# Redesigning a nanobody against a UPF0346 protein

The target was the UPF0346 protein SAMN05216565_103465, from Bacilli.

Target sequence: MRKSFYHYMLRYRNEKGKDDLSKFANNLYLDHGFPKNIYDYHEISTYLEFNGHYLDTMTIFDHAWELYQNDQE

Starting nanobody, numbered sequentially rather than by an antibody scheme: QVKLEESGGGLVQAGRSLRLSCAASEHLSNFNNIGWFRQAPGKERESVAVIEVETSEKSYADSVKGRFTISRDNAKKTLYLQMNSLKPEDTAVYYCAALRVGDSVTASWGQGTQVTVSS

In silico complex, binder last:
């Protein structure tokens, strides 16, 4: 069964992690407005452009998206 | 159907200022978020400044903090971007965009206004 991007990213949660991916996952988990069941890249990108102030760059999101796509079942 | 129309762009010398306006076809309280975005040639679109309408909380890109100020006039249905101390790196097409209350993933976009900063 395909996981949503949100649920996929939970695997990278690490409260002590200092890398961009861990920090993104940690902030994403705390972002209660995040659309957890959206699968479309552009919709998630739009959400983050308006509400993802916790990302230093959108490049972090694009990297995470590549991991998600490459790790699909 | 929301319409957003940007104005105020142009050619300016570095160090000068411009003020952009975005006229909305609806009251701004119909939006959850509204803001300014820009795209330079060959680059990805980036967020410049965004207002969360209910709270009036503002977010800015690091590259513009201290130089740009987002504001709004609810009576005029207009969003503003005051751009001070302009740099050539600010050269881009500037877009106004908004998310409607109840839709956090589908934005309405203006047609854009060109800002060109010469050294």
């Amino acid at each position: 069964m395909r996981k949503s991007f949100y649920h996929y990213m939970l695997r990278y949660r690490n409260e002590k992690g200092k890398d961009d991916l861990s920090k993104f996952a940690n902030n994403l988990y705390l972002d209660h407005g995040f659309p957890k069941n959206i699968y479309d890249y552009h919709e998630i990108s739009t959400y983050l452009e308006f509400n993802g102030h916790y990302l230093d760059t959108m490049t972090i999101f694009d990297h995470a998206w590549e991991l998600y796509q490459n790790d699909q079942e | 159907q929301v319409k957003l129309e940007e104005s105020g762009g142009g050619l300016v010398q570095a160090g000068r200022s411009l003020r952009l306006s975005c006229a909305a076809s609806e009251h701004l309280s119909n939006f959850n978020n509204i803001g300014w975005f820009r795209q330079a040639p060959g680059k990805e679109r980036e967020s410049v400044a965004v207002i969360e309408v209910e709270t009036s909380e503002k977010s800015y890109a690091d590259s513009v903090k201290g130089r740009f100020t987002i504001s709004r006039d609810n009576a005029k249905k207009t969003l503003y971007l005051q751009m001070n101390s302009l740099k050539p790196e600010d050269t881009a097409v500037y877009y106004c965009a908004a998310l409607r209350v109840g839709d956090s993933v589908t934005a309405s976009w203006g047609q854009g206004t060109q800002v060109t900063v010469s050294s």

All structures and binding outcomes here came from a computational model judging predicted interfaces, not from measurements.

## Design 1: L99S + V105Y

Both changes fell in the binder's CDR3 loop, where L99 rested on the target's F50 and V105 on its P35 and E43. The variant probably bound far less strongly than the starting nanobody, which remained the reference, according to the prediction. No reliable pose emerged. Serine may have removed hydrophobic contact, or tyrosine may have crowded valine's site.

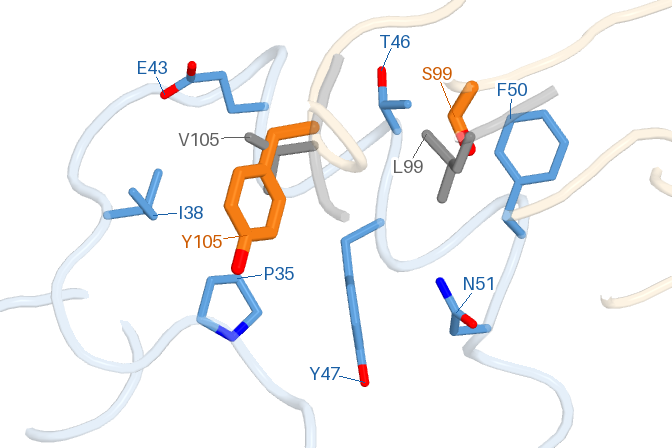
L99S + V105Y, with old side chains in gray, new ones in orange and target residues, including P35, E43 and F50, in blue. Each close-up shows one of several predicted models, with close polar atoms joined by dashes; the text follows the consensus of the predictions, so the two can differ.

## Design 2: S104V

The binder's S104, also in CDR3, lay against the target's Y47. With S104V, predicted binding weakened. The model could not place this variant confidently, but valine's branched side chain may have restricted a stretch of loop that needed to bend.

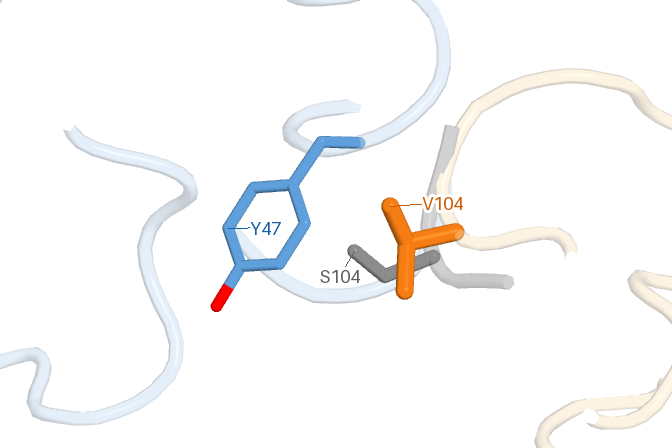
S104V beside the target's Y47.

## Design 3: A98L + L99D

In CDR3, A98 only grazed the target's F50, while L99 packed against it. The binder with A98L + L99D was predicted to be a much weaker hit than the reference, and its pose was uncertain. Charged aspartate is a poor substitute for leucine against a phenyl ring, although the added bulk at position 98 could also have been responsible.

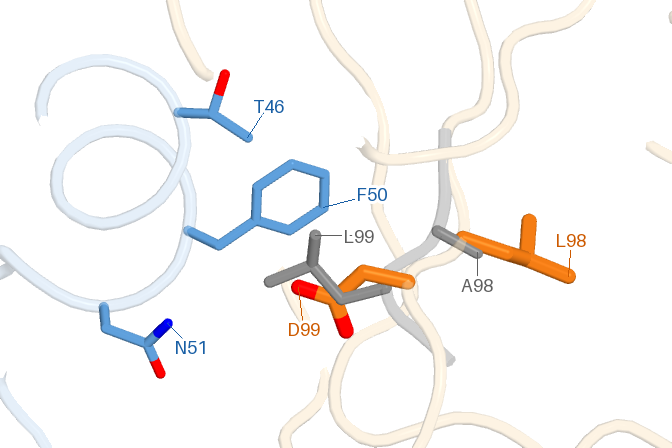
A98L + L99D laid onto the reference pose, near the target's T46, F50 and N51.

## Design 4: V105I + T106D

The binder's V105 contacted the target's P35 and E43, and its neighbor T106 brushed the target's E43 and T46. The modelled complex with V105I + T106D held together far less tightly than the reference. Its geometry was unresolved. The acidic target residue E43 might have repelled the aspartate, or even isoleucine might have been too large.

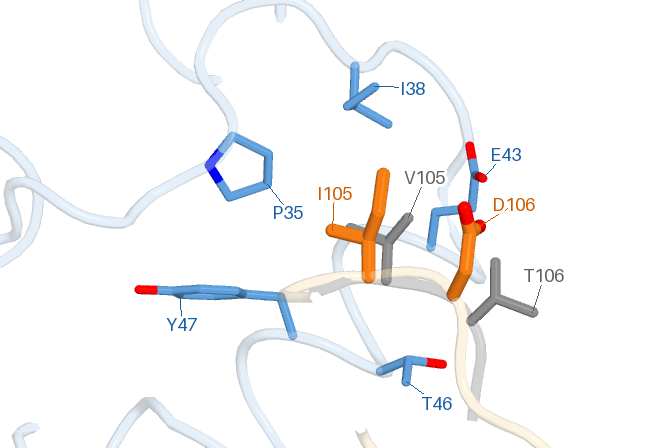
V105I + T106D with the target's P35, E43, T46 and Y47.

## Design 5: S59T + V105N

S59, in the binder's CDR2, made glancing contact with the target's H53, while V105 sat on the target's P35 and E43. The S59T + V105N variant was expected to bind much less strongly, and it had no dependable pose. Putting a polar amide where valine had packed was a plausible cost, but the two changes were not tested separately.

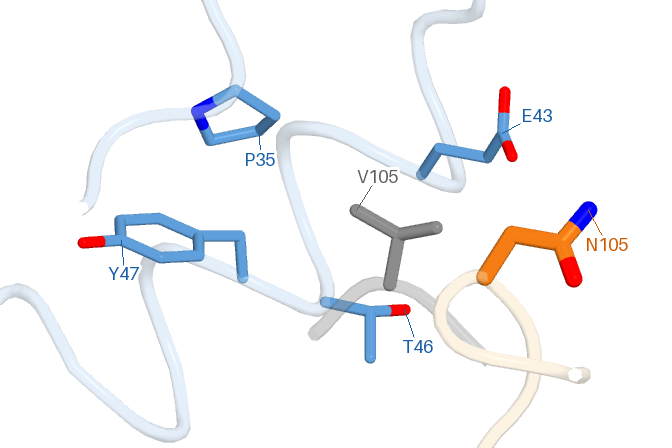
V105N among the target's P35, E43, T46 and Y47.

## Design 6: N33G + L99I

N33, in CDR1, both packed against the target's F50 and hydrogen-bonded to its N51. The binder's L99 touched the same ring. With N33G + L99I, computed binding weakened sharply, leaving no clear arrangement to inspect. Glycine has no side chain to take over asparagine's work, and isoleucine branches closer to the backbone than leucine, so either could have disturbed the fit around F50.

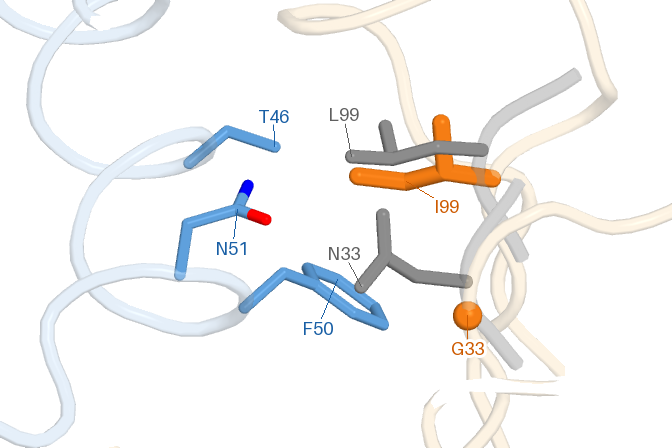
N33G + L99I near the target's T46, F50 and N51.

## Design 7: S104R + V105M

The binder's S104 leaned on the target's Y47, and V105 on the target's P35 and E43. The binder with S104R + V105M came out as a weaker predicted hit than the reference. Arginine could in principle pair with E43, but there was no trustworthy pose to show this. The long side chains may have fitted poorly where short ones had been.

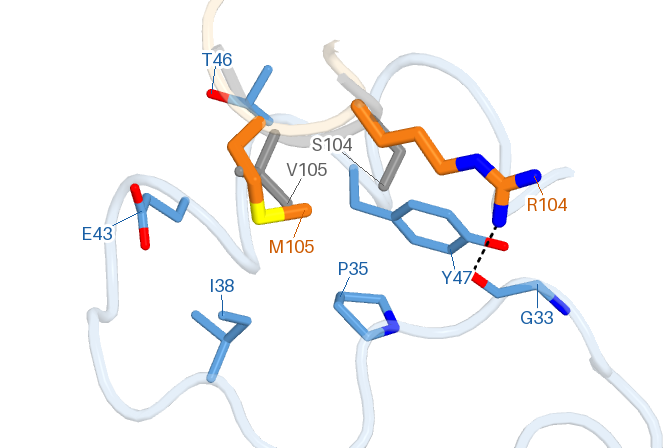
S104R + V105M with the target's P35, I38, E43 and Y47.

## Design 8: A98N + V105F

The binder's A98 was at the fringe of the target's F50, and V105 met the target's P35 and E43. The complex with A98N + V105F was predicted to be far looser than the reference, with no settled orientation. Phenylalanine may have overfilled valine's place, or asparagine may have upset the base of CDR3.

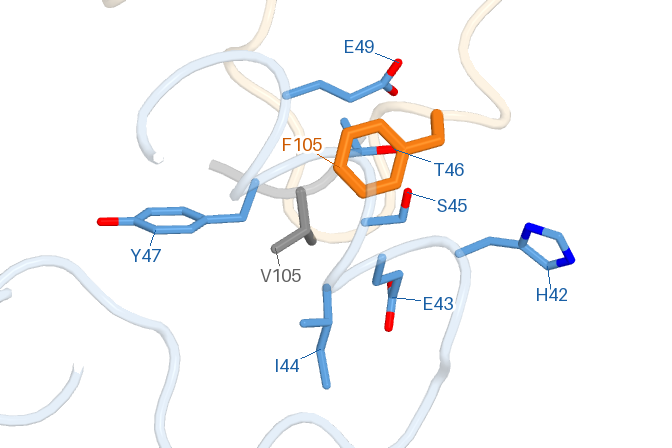
V105F laid onto the reference pose, with target residues including E43, T46 and Y47.

## Design 9: S59F

The small CDR2 residue S59 scarcely reached the target's H53. The S59F variant was predicted to bind more strongly, and it became the reference for the designs that followed.

The new F59 packed against H53. An aromatic ring reaches farther than serine and offers histidine a broad, flat surface, so the gain probably came from turning a marginal contact into a substantial one.

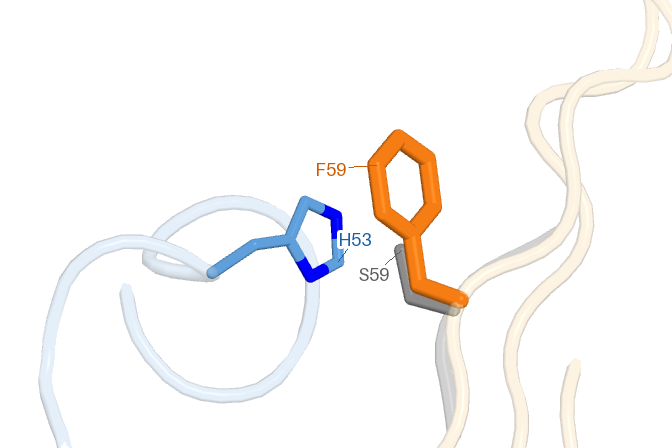
S59F beside the target's H53.

## Design 10: A98N

This time the binder's A98, which only skimmed the target's F50, was changed alone. With A98N, modelled binding fell steeply, and no convincing pose was found. Alanine's slight contact did not explain so large a loss. Since both designs with asparagine here and the one with leucine fared badly, a small residue may be needed to support the shape of CDR3.

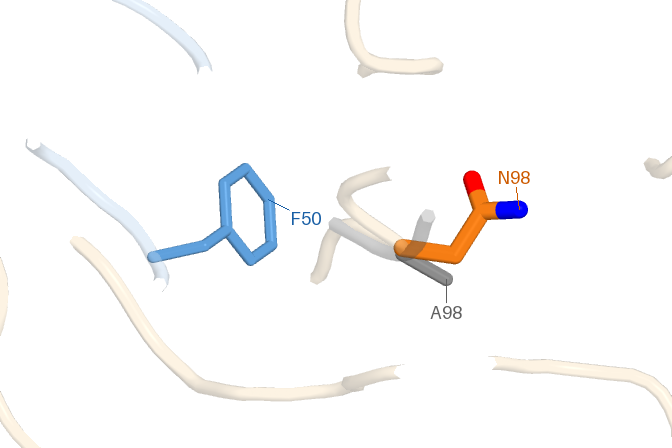
A98N laid onto the reference pose, near the target's F50.

## Design 11: L99Q

The binder's L99 made hydrophobic contact with the target's F50. The binder with L99Q was a hit comparable to the reference in the prediction, so leucine stayed.

Q99 still packed against F50 and added a hydrogen bond to the target's N51. Glutamine is close to leucine in size, and its methylene groups can lie against a ring. The new bond may have just repaid the cost of taking a polar amide out of water.

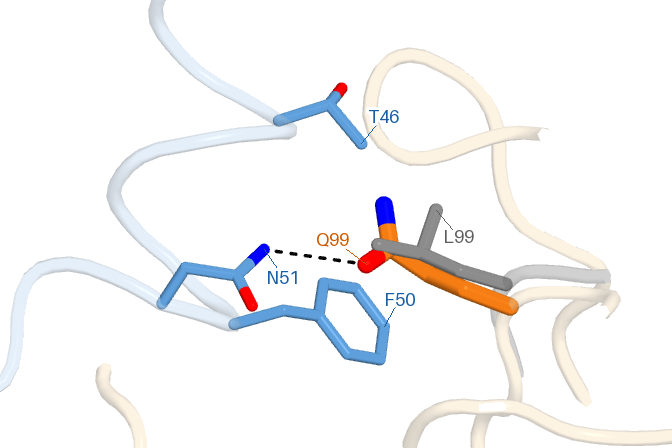
L99Q with the target's T46, F50 and N51.

## Design 12: N33H + A97K

The binder's N33 and A97 both lay against the target's F50, with N33 also hydrogen-bonded to the target's N51. The computed complex with N33H + A97K was much less tight than the reference and could not be positioned reliably. A long, charged lysine probably suited alanine's space poorly, and histidine may not have preserved the hydrogen bond.

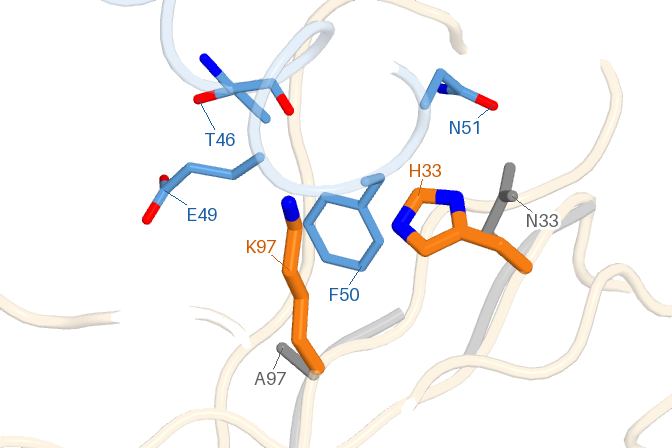
N33H + A97K laid onto the reference pose, near the target's T46, E49, F50 and N51.

## Design 13: L99Y

Tyrosine replaced the binder's L99, next to the target's F50. The L99Y variant was predicted to bind far less strongly, and its contacts could not be established. Aromatic rings often pair well, but only when they have room. Given that glutamine was tolerated, tyrosine's bulk and rigidity seemed likelier causes than its polarity.

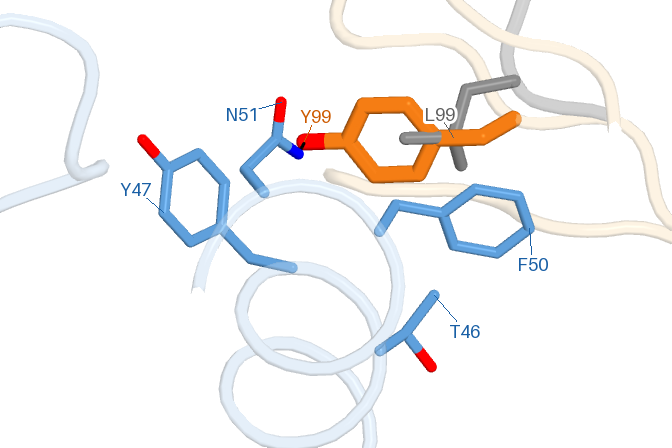
L99Y among the target's T46, Y47, F50 and N51.

## Design 14: A97M + V105Y

In CDR3, A97 touched the target's F50, and V105 touched its P35 and E43. With A97M + V105Y, predicted binding dropped heavily, and the pose was left in doubt. Both changes enlarged side chains that were already in contact, so either might have held the two surfaces apart.

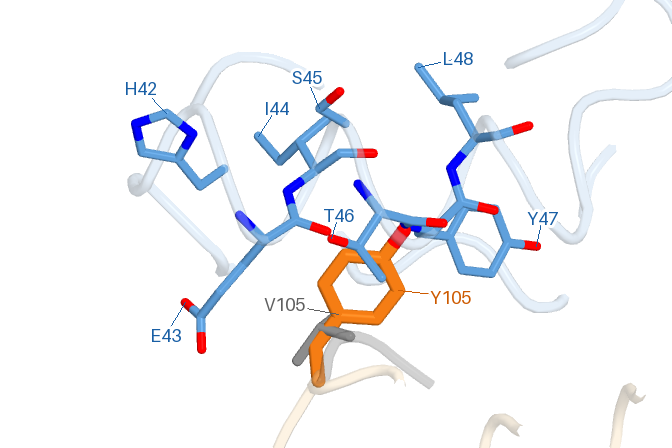
V105Y laid onto the reference pose, with target residues including E43, T46 and Y47.

## Design 15: L99F

Phenylalanine took the place of the binder's L99, which had packed against the target's F50. The binder with L99F was computed to be a far weaker hit than the reference, again without a credible pose. Phenylalanine lacks tyrosine's hydroxyl yet also lost heavily, supporting the idea that shape mattered more here than hydrophobicity.

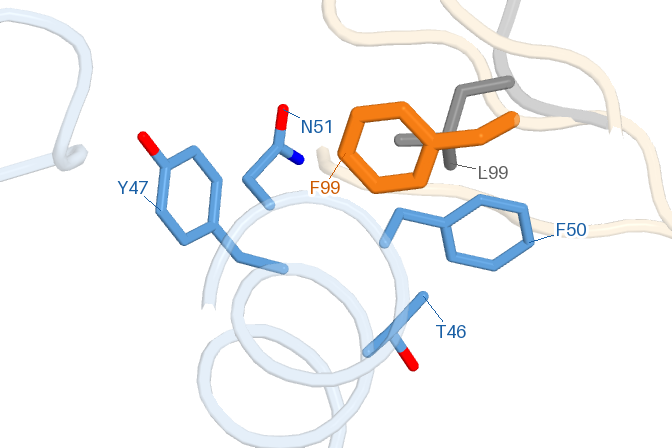
L99F among the target's T46, Y47, F50 and N51.

## Design 16: N33Q + V105R

The binder's N33 engaged the target's F50 and N51, while V105 engaged the target's P35 and E43. The complex with N33Q + V105R was expected to bind much less tightly than the reference. Without a firm pose, nothing supported a salt bridge from arginine to E43. Arginine may have been too long, or glutamine's extra carbon may have misaligned the hydrogen bond to N51.

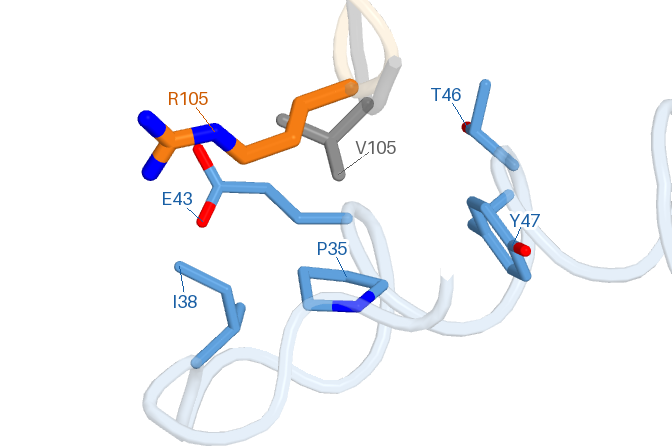
V105R with the target's P35, I38, E43, T46 and Y47.

## Design 17: S104G + T106K

The binder's S104 rested on the target's Y47, while T106 lightly touched the target's E43 and T46. With S104G + T106K, predicted binding improved, and both changes joined S59F in the reference.

Neither new residue did much directly: G104 grazed the target's I38 and E43, and K106 had no consistent partner. Around them, however, the binder's L99 and V101 now packed against the target's Y47, and the backbone of V105 hydrogen-bonded to the target's E43. The binder's framework residue E44 also no longer sat close to the target's D62, another negative charge.

Glycine may have let CDR3 settle into a closer fit, while lysine may have complemented the acidic surface nearby. Neither change was tried alone, so the credit could not be divided.

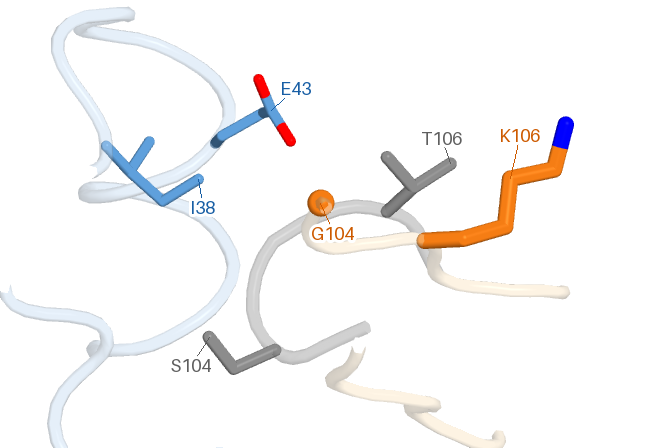
S104G + T106K near the target's I38 and E43, with the old binder laid onto the new pose.

## Design 18: V105D

By now the binder's V105 nestled among the target's P35, E43, T46 and Y47, with its backbone bonded to E43. The binder with V105D was a much weaker predicted hit than the reference, and its placement was unclear. Aspartate is similar to valine in size, so the likely problems were lost hydrophobic packing and a negative charge beside E43.

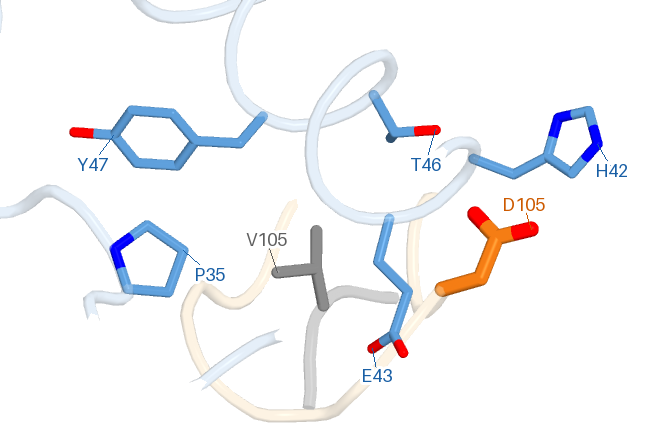
V105D laid onto the reference pose, among the target's P35, E43, T46 and Y47.

## Design 19: E52N + R100L

Neither E52 in CDR2 nor R100 in CDR3 made lasting contact with the target. The modelled complex with E52N + R100L bound more tightly than the reference, and both changes were kept.

N52 and L100 had no stable target partners either, so the contacts did not explain the gain. An indirect effect on loop shape or charge distribution was possible, from either change or both.

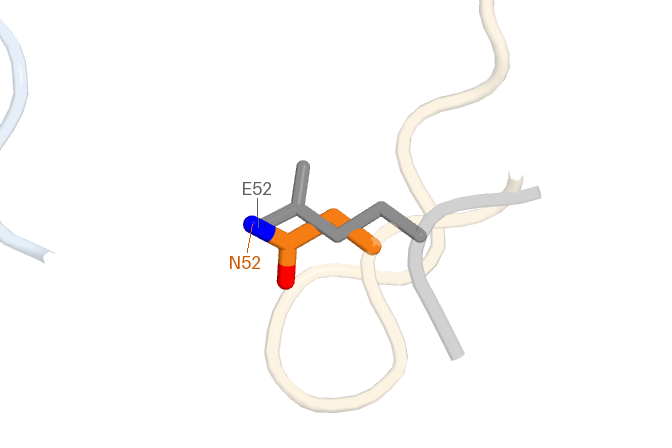
E52N, with no target residue close enough to be drawn.

## The final nanobody

Design 19 was the best overall, carrying E52N + S59F + R100L + S104G + T106K. It was predicted to bind far better than the starting nanobody, although confidence in its modelled interface was only moderate.

Final sequence: QVKLEESGGGLVQAGRSLRLSCAASEHLSNFNNIGWFRQAPGKERESVAVINVETSEKFYADSVKGRFTISRDNAKKTLYLQMNSLKPEDTAVYYCAALLVGDGVKASWGQGTQVTVSS

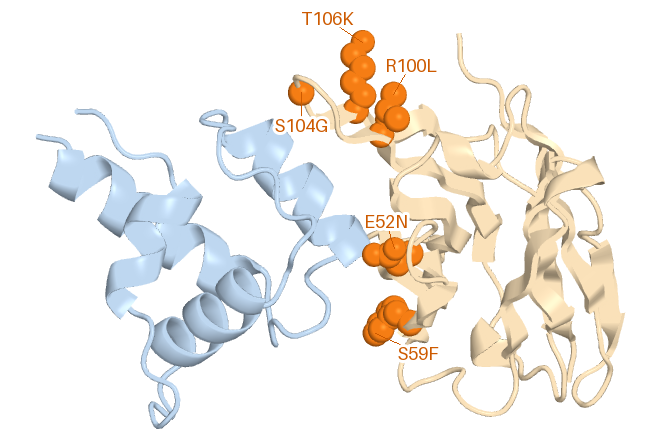
The whole final complex, with the target in pale blue, the binder in pale orange and side chains that differ from the start as orange spheres.

## What this target wants from a binder

The predictions favor a close fit around the target's F50, supplied by the binder's N33, F37, A97, L99, A107 and W109. Polar contacts flank it: N33 hydrogen-bonds to the target's N51, and the binder's R45 forms a salt bridge with the target's E49. Binder position 99 suits a medium, flexible side chain such as leucine or glutamine, and position 98 favors alanine. Keeping N33 and A97 also looks prudent, though they were only changed alongside other residues.

At the target's P35, E43, T46 and Y47, the predictions favor a compact, hydrophobic valine at binder position 105, with L99 and V101 also covering Y47. Glycine at 104 and lysine at 106 are favored as a pair. Elsewhere, phenylalanine at binder position 59 suits the target's H53, and the binder's N52 and L100 help together without steady target contact.

The clearest things to avoid in the binder are aromatic rings at 99, asparagine at 98, valine at 104 and aspartate at 105. Every design that replaced V105 lost predicted binding, although only V105D tested that position alone.